# Nanobody substitutions against an acetyltransferase

The target is ribosomal-protein-alanine N-acetyltransferase from an Acetobacteraceae bacterium.

Target sequence: MILKSEVEKEKRIMRPICMAHVPLLALIDEKCFASDLCWSADLFRSVLETGGWGEFLMLAEMPIGFYLCRSVAGETEILTLGILPEFQGKGLGKYLMESLFKGAKSYKAEEIFLEVEESNFAARRLYQNSGFKILGRRADYYGKGRDAFVMGFRPVWPE

Starting nanobody, numbered sequentially: QVQLVESGGGLVQAGGSLRLSCAASGRTSIINNMGWFRQAQGKEREFVATIFLNNGDTYYTNSVKGRFTISRDDATNTVYLQMNSLKPEDTAIYYCAASQLRRRRYAYDPRFYLYWGQGTQVTVSS

Predicted complex (target, then binder):
């Protein structure tokens, strides 16, 4: 129990996503999201080709989650973020967000934005605990009766 | 794979109307928006209009607001662009395009559209 937790902390790393990883990224995404929300390999490819950036969350040599962002002129948008279901609820979302913020800092982000489904309480809690605030709502964004919150965060970067 | 086929282009006098159609086939369940871009001779491809297939929201470039209407026939996976009060400045090749993104922020940017039709010429004479 304690040993397993210590091994997981010691073995987890973040690895940059590159174009060669697109099939793997699409596979993990399909396991994280319902079919109406998951991305095709082609969409991942297009985002990476147009300046998207992100990382895999690795446990040992196994990718178990990811995030993908796009940055322009001091704004960073979290386009998608997922952790495999069997690894959720273990504090790994916080670890992933910490690495995401290091990347956003290197892009000199002044604001970070995302959309999240209103009913996705786990994701909303992760973002709120990371400093995000609700800025607005988009009706029926994910389908009829499935609204999105627009959330934002204005970081103050440590030295 | 998604395939898009446009139809309805042609030659029309200024003030006239045309209706463009775009039929989608293949793995259409992955499409979240369909729209129209146009490219006039010597210019970059520009956004015209899009419709988000999940909630029906529509967006238009300013120069066509009030004149063009985008709509969808859910039964046939077909999107239409009704173009009224046509002007010579509307002369262009019109391309149907489809994207998996739901974000309005990127709907104006052709780089986020993964699937494209062959294009249909619209020529508006004075």
């Amino acid at each position: 129990m304690i040993l397993k937790s210590e091994v997981e902390k010691e073995k987890r790393i973040m690895r940059p996503i590159c174009m060669a990883h697109v099939p793997l990224l699409a596979l993990i995404d399909e396991k994280c999201f319902a079919s109406d929300l998951c991305w095709s390999a082609d969409l991942f490819r297009s985002v990476l080709e147009t300046g998207g950036w992100g990382e895999f969350l690795m446990l040992a040599e196994m990718p178990i989650g990811f995030y993908l962002c796009r940055s322009v002129a001091g704004e960073t948008e979290i386009l998608t973020l997922g952790i495999l279901p069997e690894f959720q609820g273990k504090g790994l979302g916080k670890y992933l967000m910490e690495s995401l913020f290091k990347g956003a800092k290197s892009y000199k982000a002044e604001e970070i934005f995302l959309e999240v489904e209103e009913s996705n309480f786990a994701a909303r809690r992760l973002y709120q605990n990371s400093g995000f605030k609700i800025l607005g709502r988009r009706a029926d964004y994910y389908g009829k009766g499935r609204d999105a919150f627009v959330m934002g965060f204005r970081p103050v970067w440590p030295e | 794979q998604v395939q898009l086929v446009e139809s309805g282009g042609g030659l029309v006098q200024a003030g006239g109307s045309l209706r463009l159609s775009c039929a989608a086939s293949g793995r259409t369940s992955i499409i979240n928006n369909m729209g129209w871009f146009r490219q006039a001779q010597g210019k970059e491809r520009e956004f015209v209009a899009t419709i988000f297939l999940n909630n029906g929201d529509t967006y238009y470039t300013n120069s066509v607001k009030g004149r063009f209407t985008i709509s969808r026939d859910d039964a046939t996976n077909t999107v239409y662009l009704q173009m009224n009060s046509l002007k010579p400045e509307d002369t262009a090749i019109y391309y149907c395009a489809a994207s998996q993104l739901r974000r309005r922020r990127y709907a104006y940017d052709p780089r986020f559209y993964l699937y494209w039709g062959q294009g249909t010429q619209v020529t508006v004479s004075s």

All structures and binding outcomes here are computer predictions, not measurements.

## Mutant 1

What happens when the nanobody changes asparagine 54 to aspartate, arginine 102 to tryptophan and aspartate 109 to glutamine?

Prediction: Binding is predicted to be greatly impaired, with no reliable pose. In the parent sequence, Asn54 (CDR2) hydrogen-bonds to the target's Tyr141 backbone. Arg102 (CDR3) bonds to the target's Asp36 backbone and lies against its Tyr141 and Tyr142. Asp109 has no steady partner.

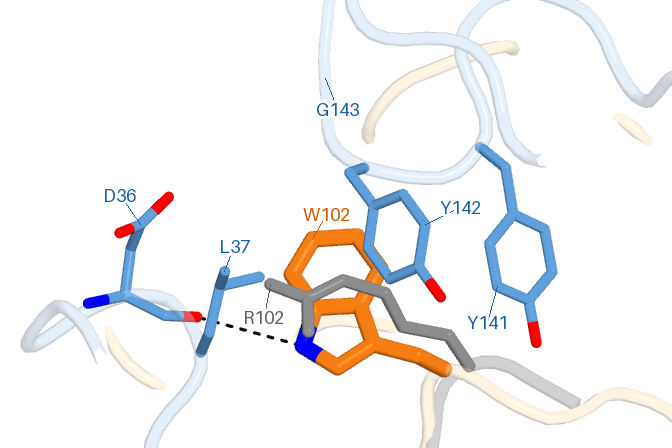
Arginine 102 to tryptophan near target Asp36, Tyr141 and Tyr142, with the old side chain gray, the new orange and the target blue. Throughout, dashed lines are the polar contacts of just the one model drawn; the text counts only contacts that most of the models share.

## Mutant 2

How does tyrosine 106 to tryptophan fare?

Prediction: It is computed to be unfavorable, and placement becomes uncertain. Tyr106 (CDR3) rests on target Arg70, Glu77 and Leu79 and hydrogen-bonds to Glu77. A larger ring may fit poorly in this version of the loop.

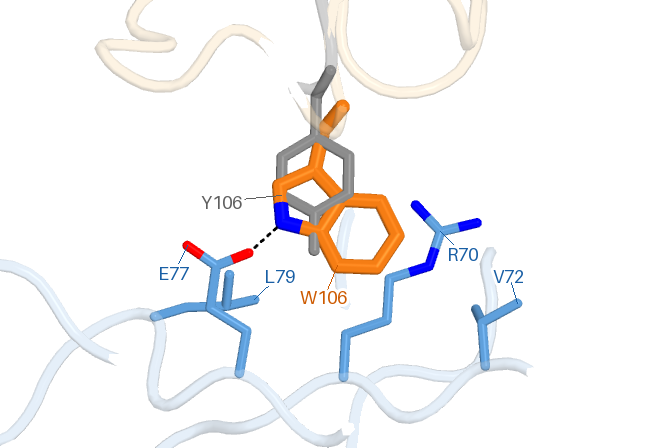
Tyrosine 106 to tryptophan near target Arg70, Glu77 and Leu79.

## Mutant 3

What follows from asparagine 54 to isoleucine, leucine 101 to glutamine and arginine 104 to methionine?

Prediction: The mutant is much less likely to bind, by the model, and lacks a dependable pose. Arg104 has no steady contact to lose, but isoleucine cannot make Asn54's side-chain hydrogen bonds. Polar glutamine may also poorly replace Leu101 against the target's hydrophobic Trp39 and Leu43.

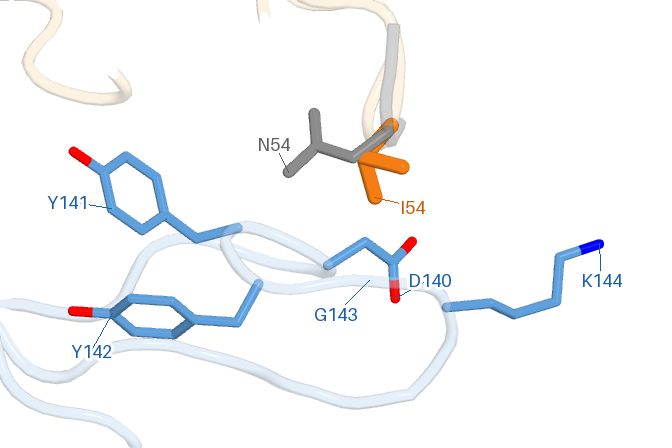
Asparagine 54 to isoleucine near target Tyr141 and Gly143.

## Mutant 4

What about asparagine 55 to arginine, arginine 111 to methionine and phenylalanine 112 to leucine?

Prediction: The set is computed to be highly unfavorable, leaving the pose unresolved. In the parent, Asn55 grazes target Ala139, Arg111 touches target Ser46 and Thr50, and Phe112 meets target Val47 and Arg70. No single cause can be identified.

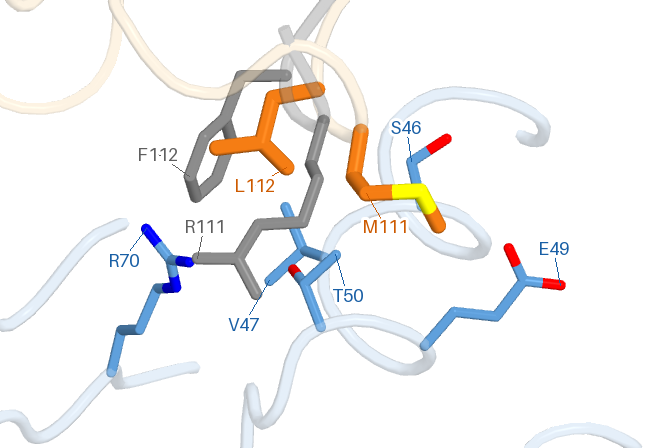
Arginine 111 to methionine and phenylalanine 112 to leucine near target Val47, Thr50 and Arg70.

## Mutant 5

How do tyrosine 106 to phenylalanine, leucine 114 to tyrosine and tyrosine 115 to leucine fare?

Prediction: They are predicted to impair binding severely, and no trustworthy pose emerges. Phenylalanine lacks the hydroxyl for bonding to target Glu77, and tyrosine may crowd Leu114's place against target Asp42 and Leu43. Tyr115 only brushes target Ser40.

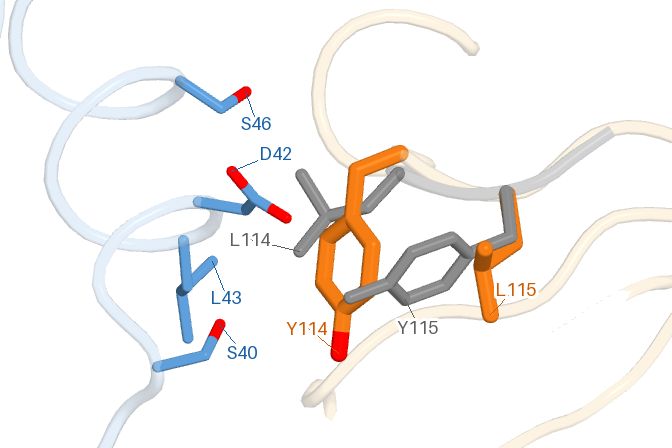
Leucine 114 to tyrosine and tyrosine 115 to leucine, overlaid on the parent's pose near target Ser40, Asp42 and Leu43.

## Mutant 6

What does arginine 103 to threonine do?

Prediction: It is predicted to impair binding, with placement uncertain. Arg103 (CDR3) forms salt bridges with target Glu77 and Glu115 and bonds to the target's Ile78 and Leu79 backbone. Short, neutral threonine presumably cannot compensate in this parent.

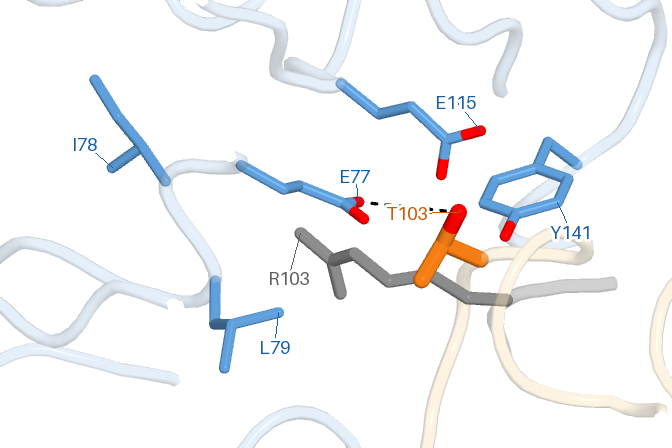
Arginine 103 to threonine near target Glu77, Leu79 and Glu115.

## Mutant 7

What follows from phenylalanine 52 to asparagine, arginine 104 to proline and tyrosine 106 to tryptophan?

Prediction: The combination is computed to be favorable and becomes the parent sequence. Positions 52 and 104 previously lacked steady contacts; now Asn52 grazes target Tyr141 and Pro104 rests against target Arg138. Trp106 keeps target Arg70 and Glu77 while trading Leu79 for Val72. Since tryptophan alone is unfavorable, its effect apparently depends on the accompanying substitutions.

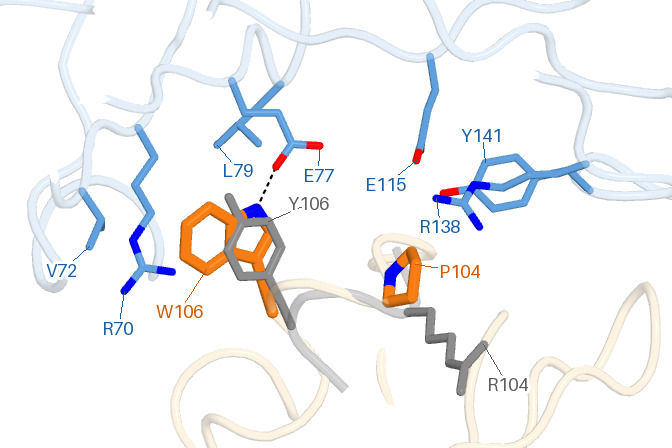
Arginine 104 to proline and tyrosine 106 to tryptophan near target Val72, Glu77 and Arg138.

## Mutant 8

How does arginine 103 to threonine fare in this parent?

Prediction: Here it is predicted to improve binding and is carried forward. The salt bridges go, but Thr103 hydrogen-bonds to target Glu77 and, through its backbone, to target Tyr141. The nanobody's Tyr59 gains a bond to target Arg138. The contrast with mutant 6 suggests that the earlier substitutions let the loop accommodate a shorter residue.

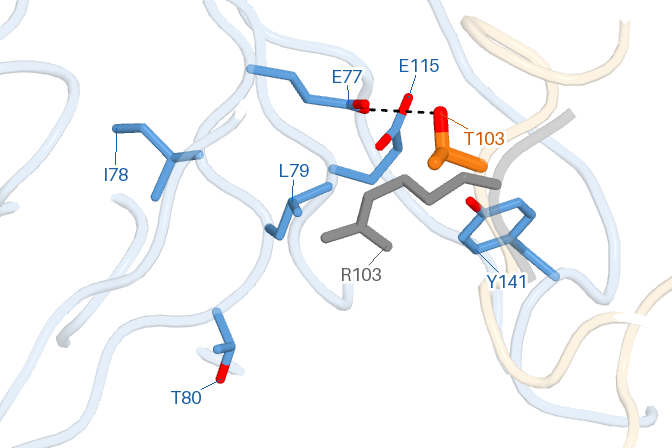
Arginine 103 to threonine near target Glu77, Glu115 and Tyr141.

## Mutant 9

What happens with proline 104 to arginine?

Prediction: This reversion is less likely to bind, by the model. Packing against target Arg138 gives way to two neighboring positive charges, and Tyr59 loses its bond to that arginine. Repulsion and lost loop rigidity are both plausible causes.

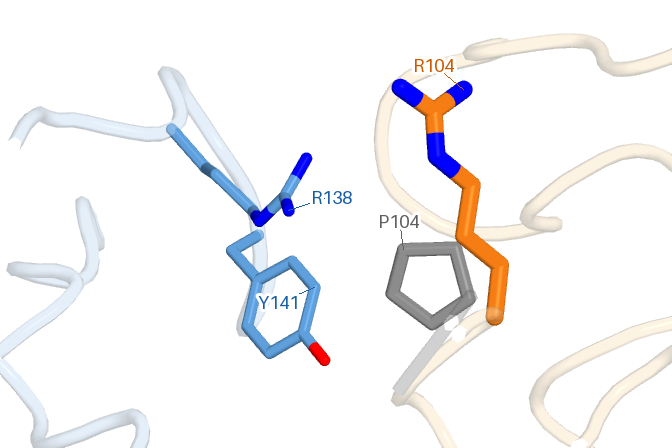
Proline 104 to arginine near target Arg138 and Tyr141.

## Mutant 10

What does phenylalanine 112 to aspartate do?

Prediction: It is computed to be strongly unfavorable, without a credible pose. Phe112 (CDR3) now lies against target Thr50 and Arg70. Despite that arginine's positive charge, the site seems to need nonpolar packing.

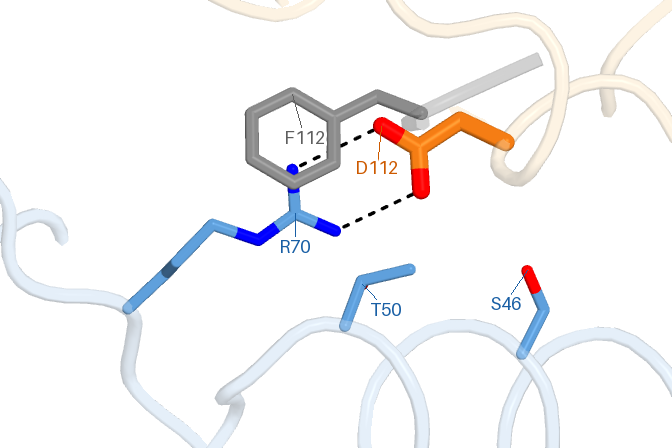
Phenylalanine 112 to aspartate near target Thr50 and Arg70.

## Mutant 11

What about glutamine 100 to asparagine, arginine 102 to phenylalanine and phenylalanine 112 to glutamine?

Prediction: Predicted binding is sharply impaired, and the model cannot settle on a pose. Asparagine may fall short of Gln100's hydrogen bonds to target Cys38 and Ser40. Phenylalanine cannot supply Arg102's bond to target Asp36, and position 112 turns polar. Any of these could contribute.

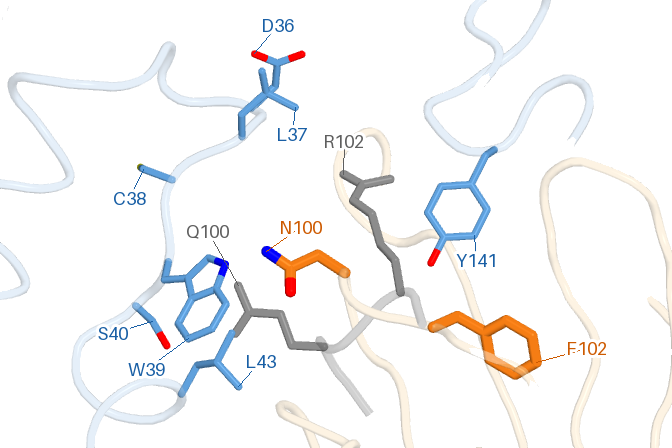
Glutamine 100 to asparagine and arginine 102 to phenylalanine near target Asp36, Cys38 and Ser40.

## Mutant 12

How do asparagine 55 to tyrosine, arginine 102 to methionine and arginine 105 to serine fare?

Prediction: Binding is far less likely, by the model, with no reliable placement. Three polar anchors are replaced together: Asn55 bonding to the target's Ala139 backbone, Arg102 to its Asp36 backbone, and Arg105 pairing with its Glu77 and Glu115.

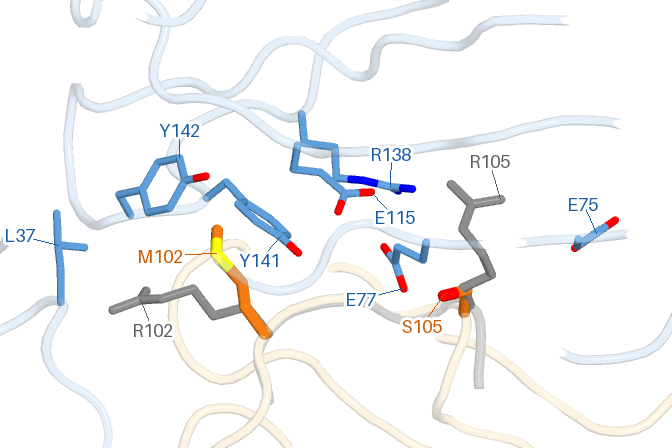
Arginine 102 to methionine and arginine 105 to serine, overlaid on the parent's pose near target Glu77, Glu115 and Tyr141.

## Mutant 13

What follows from asparagine 54 to arginine?

Prediction: The substitution is predicted to impair binding. Arg54 loses the hydrogen bond to the target's Tyr141 backbone and merely skims the surrounding loop, suggesting that asparagine's short amide fits better.

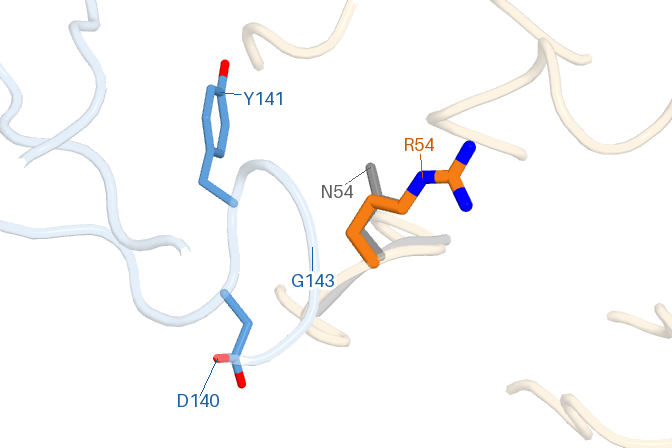
Asparagine 54 to arginine near target Asp140, Tyr141 and Gly143.

## Mutant 14

What does phenylalanine 112 to tryptophan do?

Prediction: Computed binding is essentially unchanged, so the parent sequence stays. Trp112 keeps target Arg70 and exchanges Thr50 for Val47 and Leu79. Extra bulk appears tolerated but unrewarded.

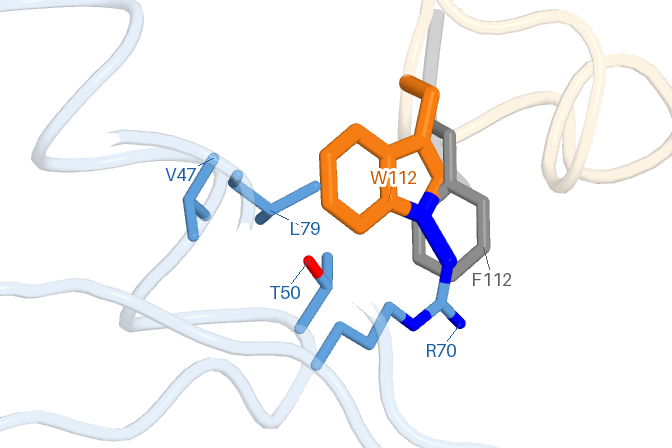
Phenylalanine 112 to tryptophan near target Val47, Arg70 and Leu79.

## Mutant 15

And phenylalanine 112 to leucine?

Prediction: This is predicted to improve binding greatly and becomes the parent sequence. Leu112 keeps target Arg70 and trades Thr50 for Val47, while Gln100 regains contact with target Trp39 and the Ser40 backbone. A smaller hydrophobe may let CDR3 seat better. Mutant 4's result therefore probably reflects its other substitutions or its different parent.

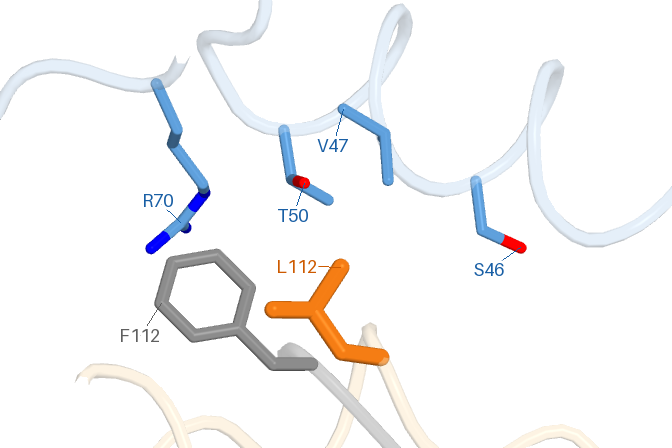
Phenylalanine 112 to leucine near target Val47, Thr50 and Arg70.

## Mutant 16

What happens with asparagine 55 to phenylalanine, aspartate 57 to glycine and proline 104 to arginine?

Prediction: Together they are computed to be very unfavorable. Phe55 meets target Arg138 and Tyr141 but forfeits the bond to Ala139. Gly57 loses a faint contact with target Arg138. As in mutant 9, Arg104 brings positive charge near that arginine, and Tyr59's bond disappears.

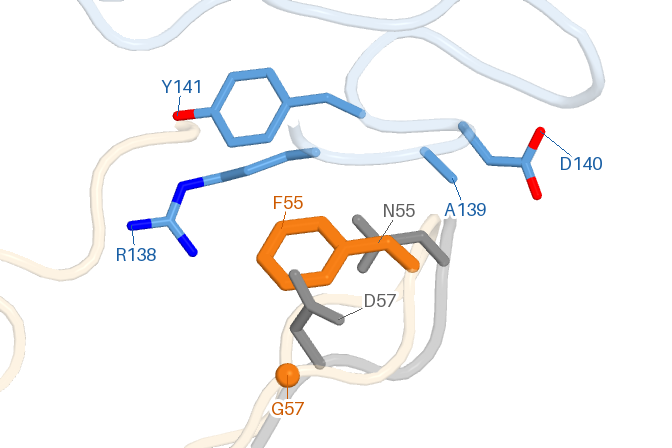
Asparagine 55 to phenylalanine and aspartate 57 to glycine near target Arg138, Ala139 and Tyr141.

## Mutant 17

What about glutamine 100 to glutamate, threonine 103 to arginine and arginine 105 to glycine?

Prediction: This mutant is much less likely to bind, by the model. Glu100 keeps target Ser40 but loses Cys38, Trp39 and Leu43. Gly105 gives up salt bridges to target Glu75 and Glu77. Arg103 pairs with target Glu77 and Glu115 again, apparently without offsetting the losses.

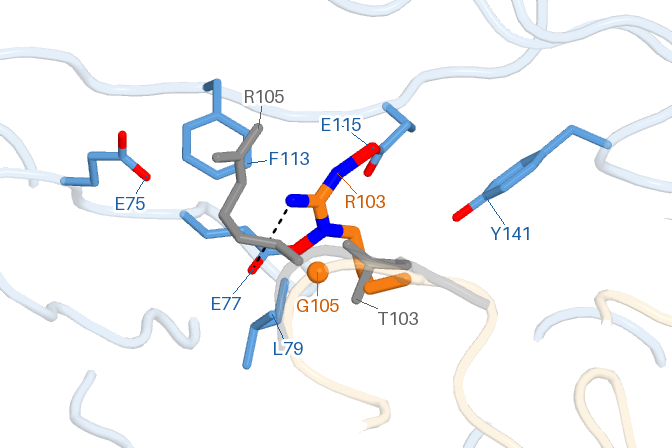
Threonine 103 to arginine and arginine 105 to glycine near target Glu75, Glu77 and Glu115.

## What the predictions favor

Mutant 15 is the best design, predicted to bind far better than the start. It carries Asn52, Thr103, Pro104, Trp106 and Leu112.

Final sequence: QVQLVESGGGLVQAGGSLRLSCAASGRTSIINNMGWFRQAQGKEREFVATINLNNGDTYYTNSVKGRFTISRDDATNTVYLQMNSLKPEDTAIYYCAASQLRTPRWAYDPRLYLYWGQGTQVTVSS

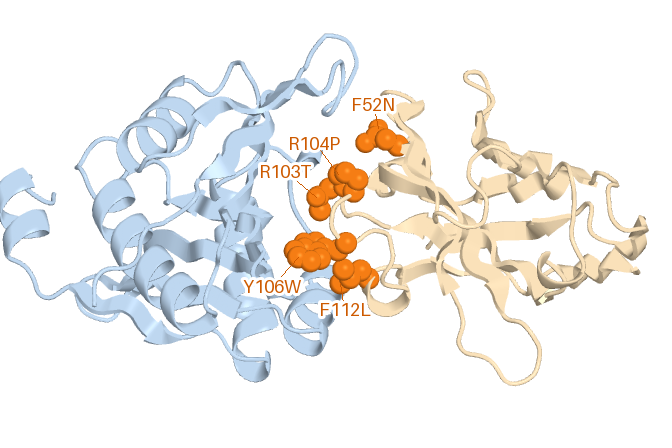
The final complex, with the target pale blue, the nanobody pale orange and substituted side chains as orange spheres.

CDR3 carries most of the modelled interface. The predictions favor a compact hydrophobe at 112 against target Val47 and Arg70, and proline at 104 beside target Arg138. Threonine at 103 and tryptophan at 106, both hydrogen-bonding to target Glu77, are favored only in designs that also carry Asn52 and Pro104. In CDR2, they favor a short amide at 54 for the target's Tyr141 backbone.

Other contacts look worth keeping, though none is tested alone. Gln100, Leu101 and Leu114 cover the target's Trp39 to Leu43 region, and Arg102 reaches its Asp36 and Tyr141. Arg105 pairs with target Glu75 and Glu77, while Asn55 and Tyr59 hold target Ala139 and Arg138.

The predictions argue against arginine at 54 or 104, aspartate at 112, and replacing several hydrogen-bonding anchors at once.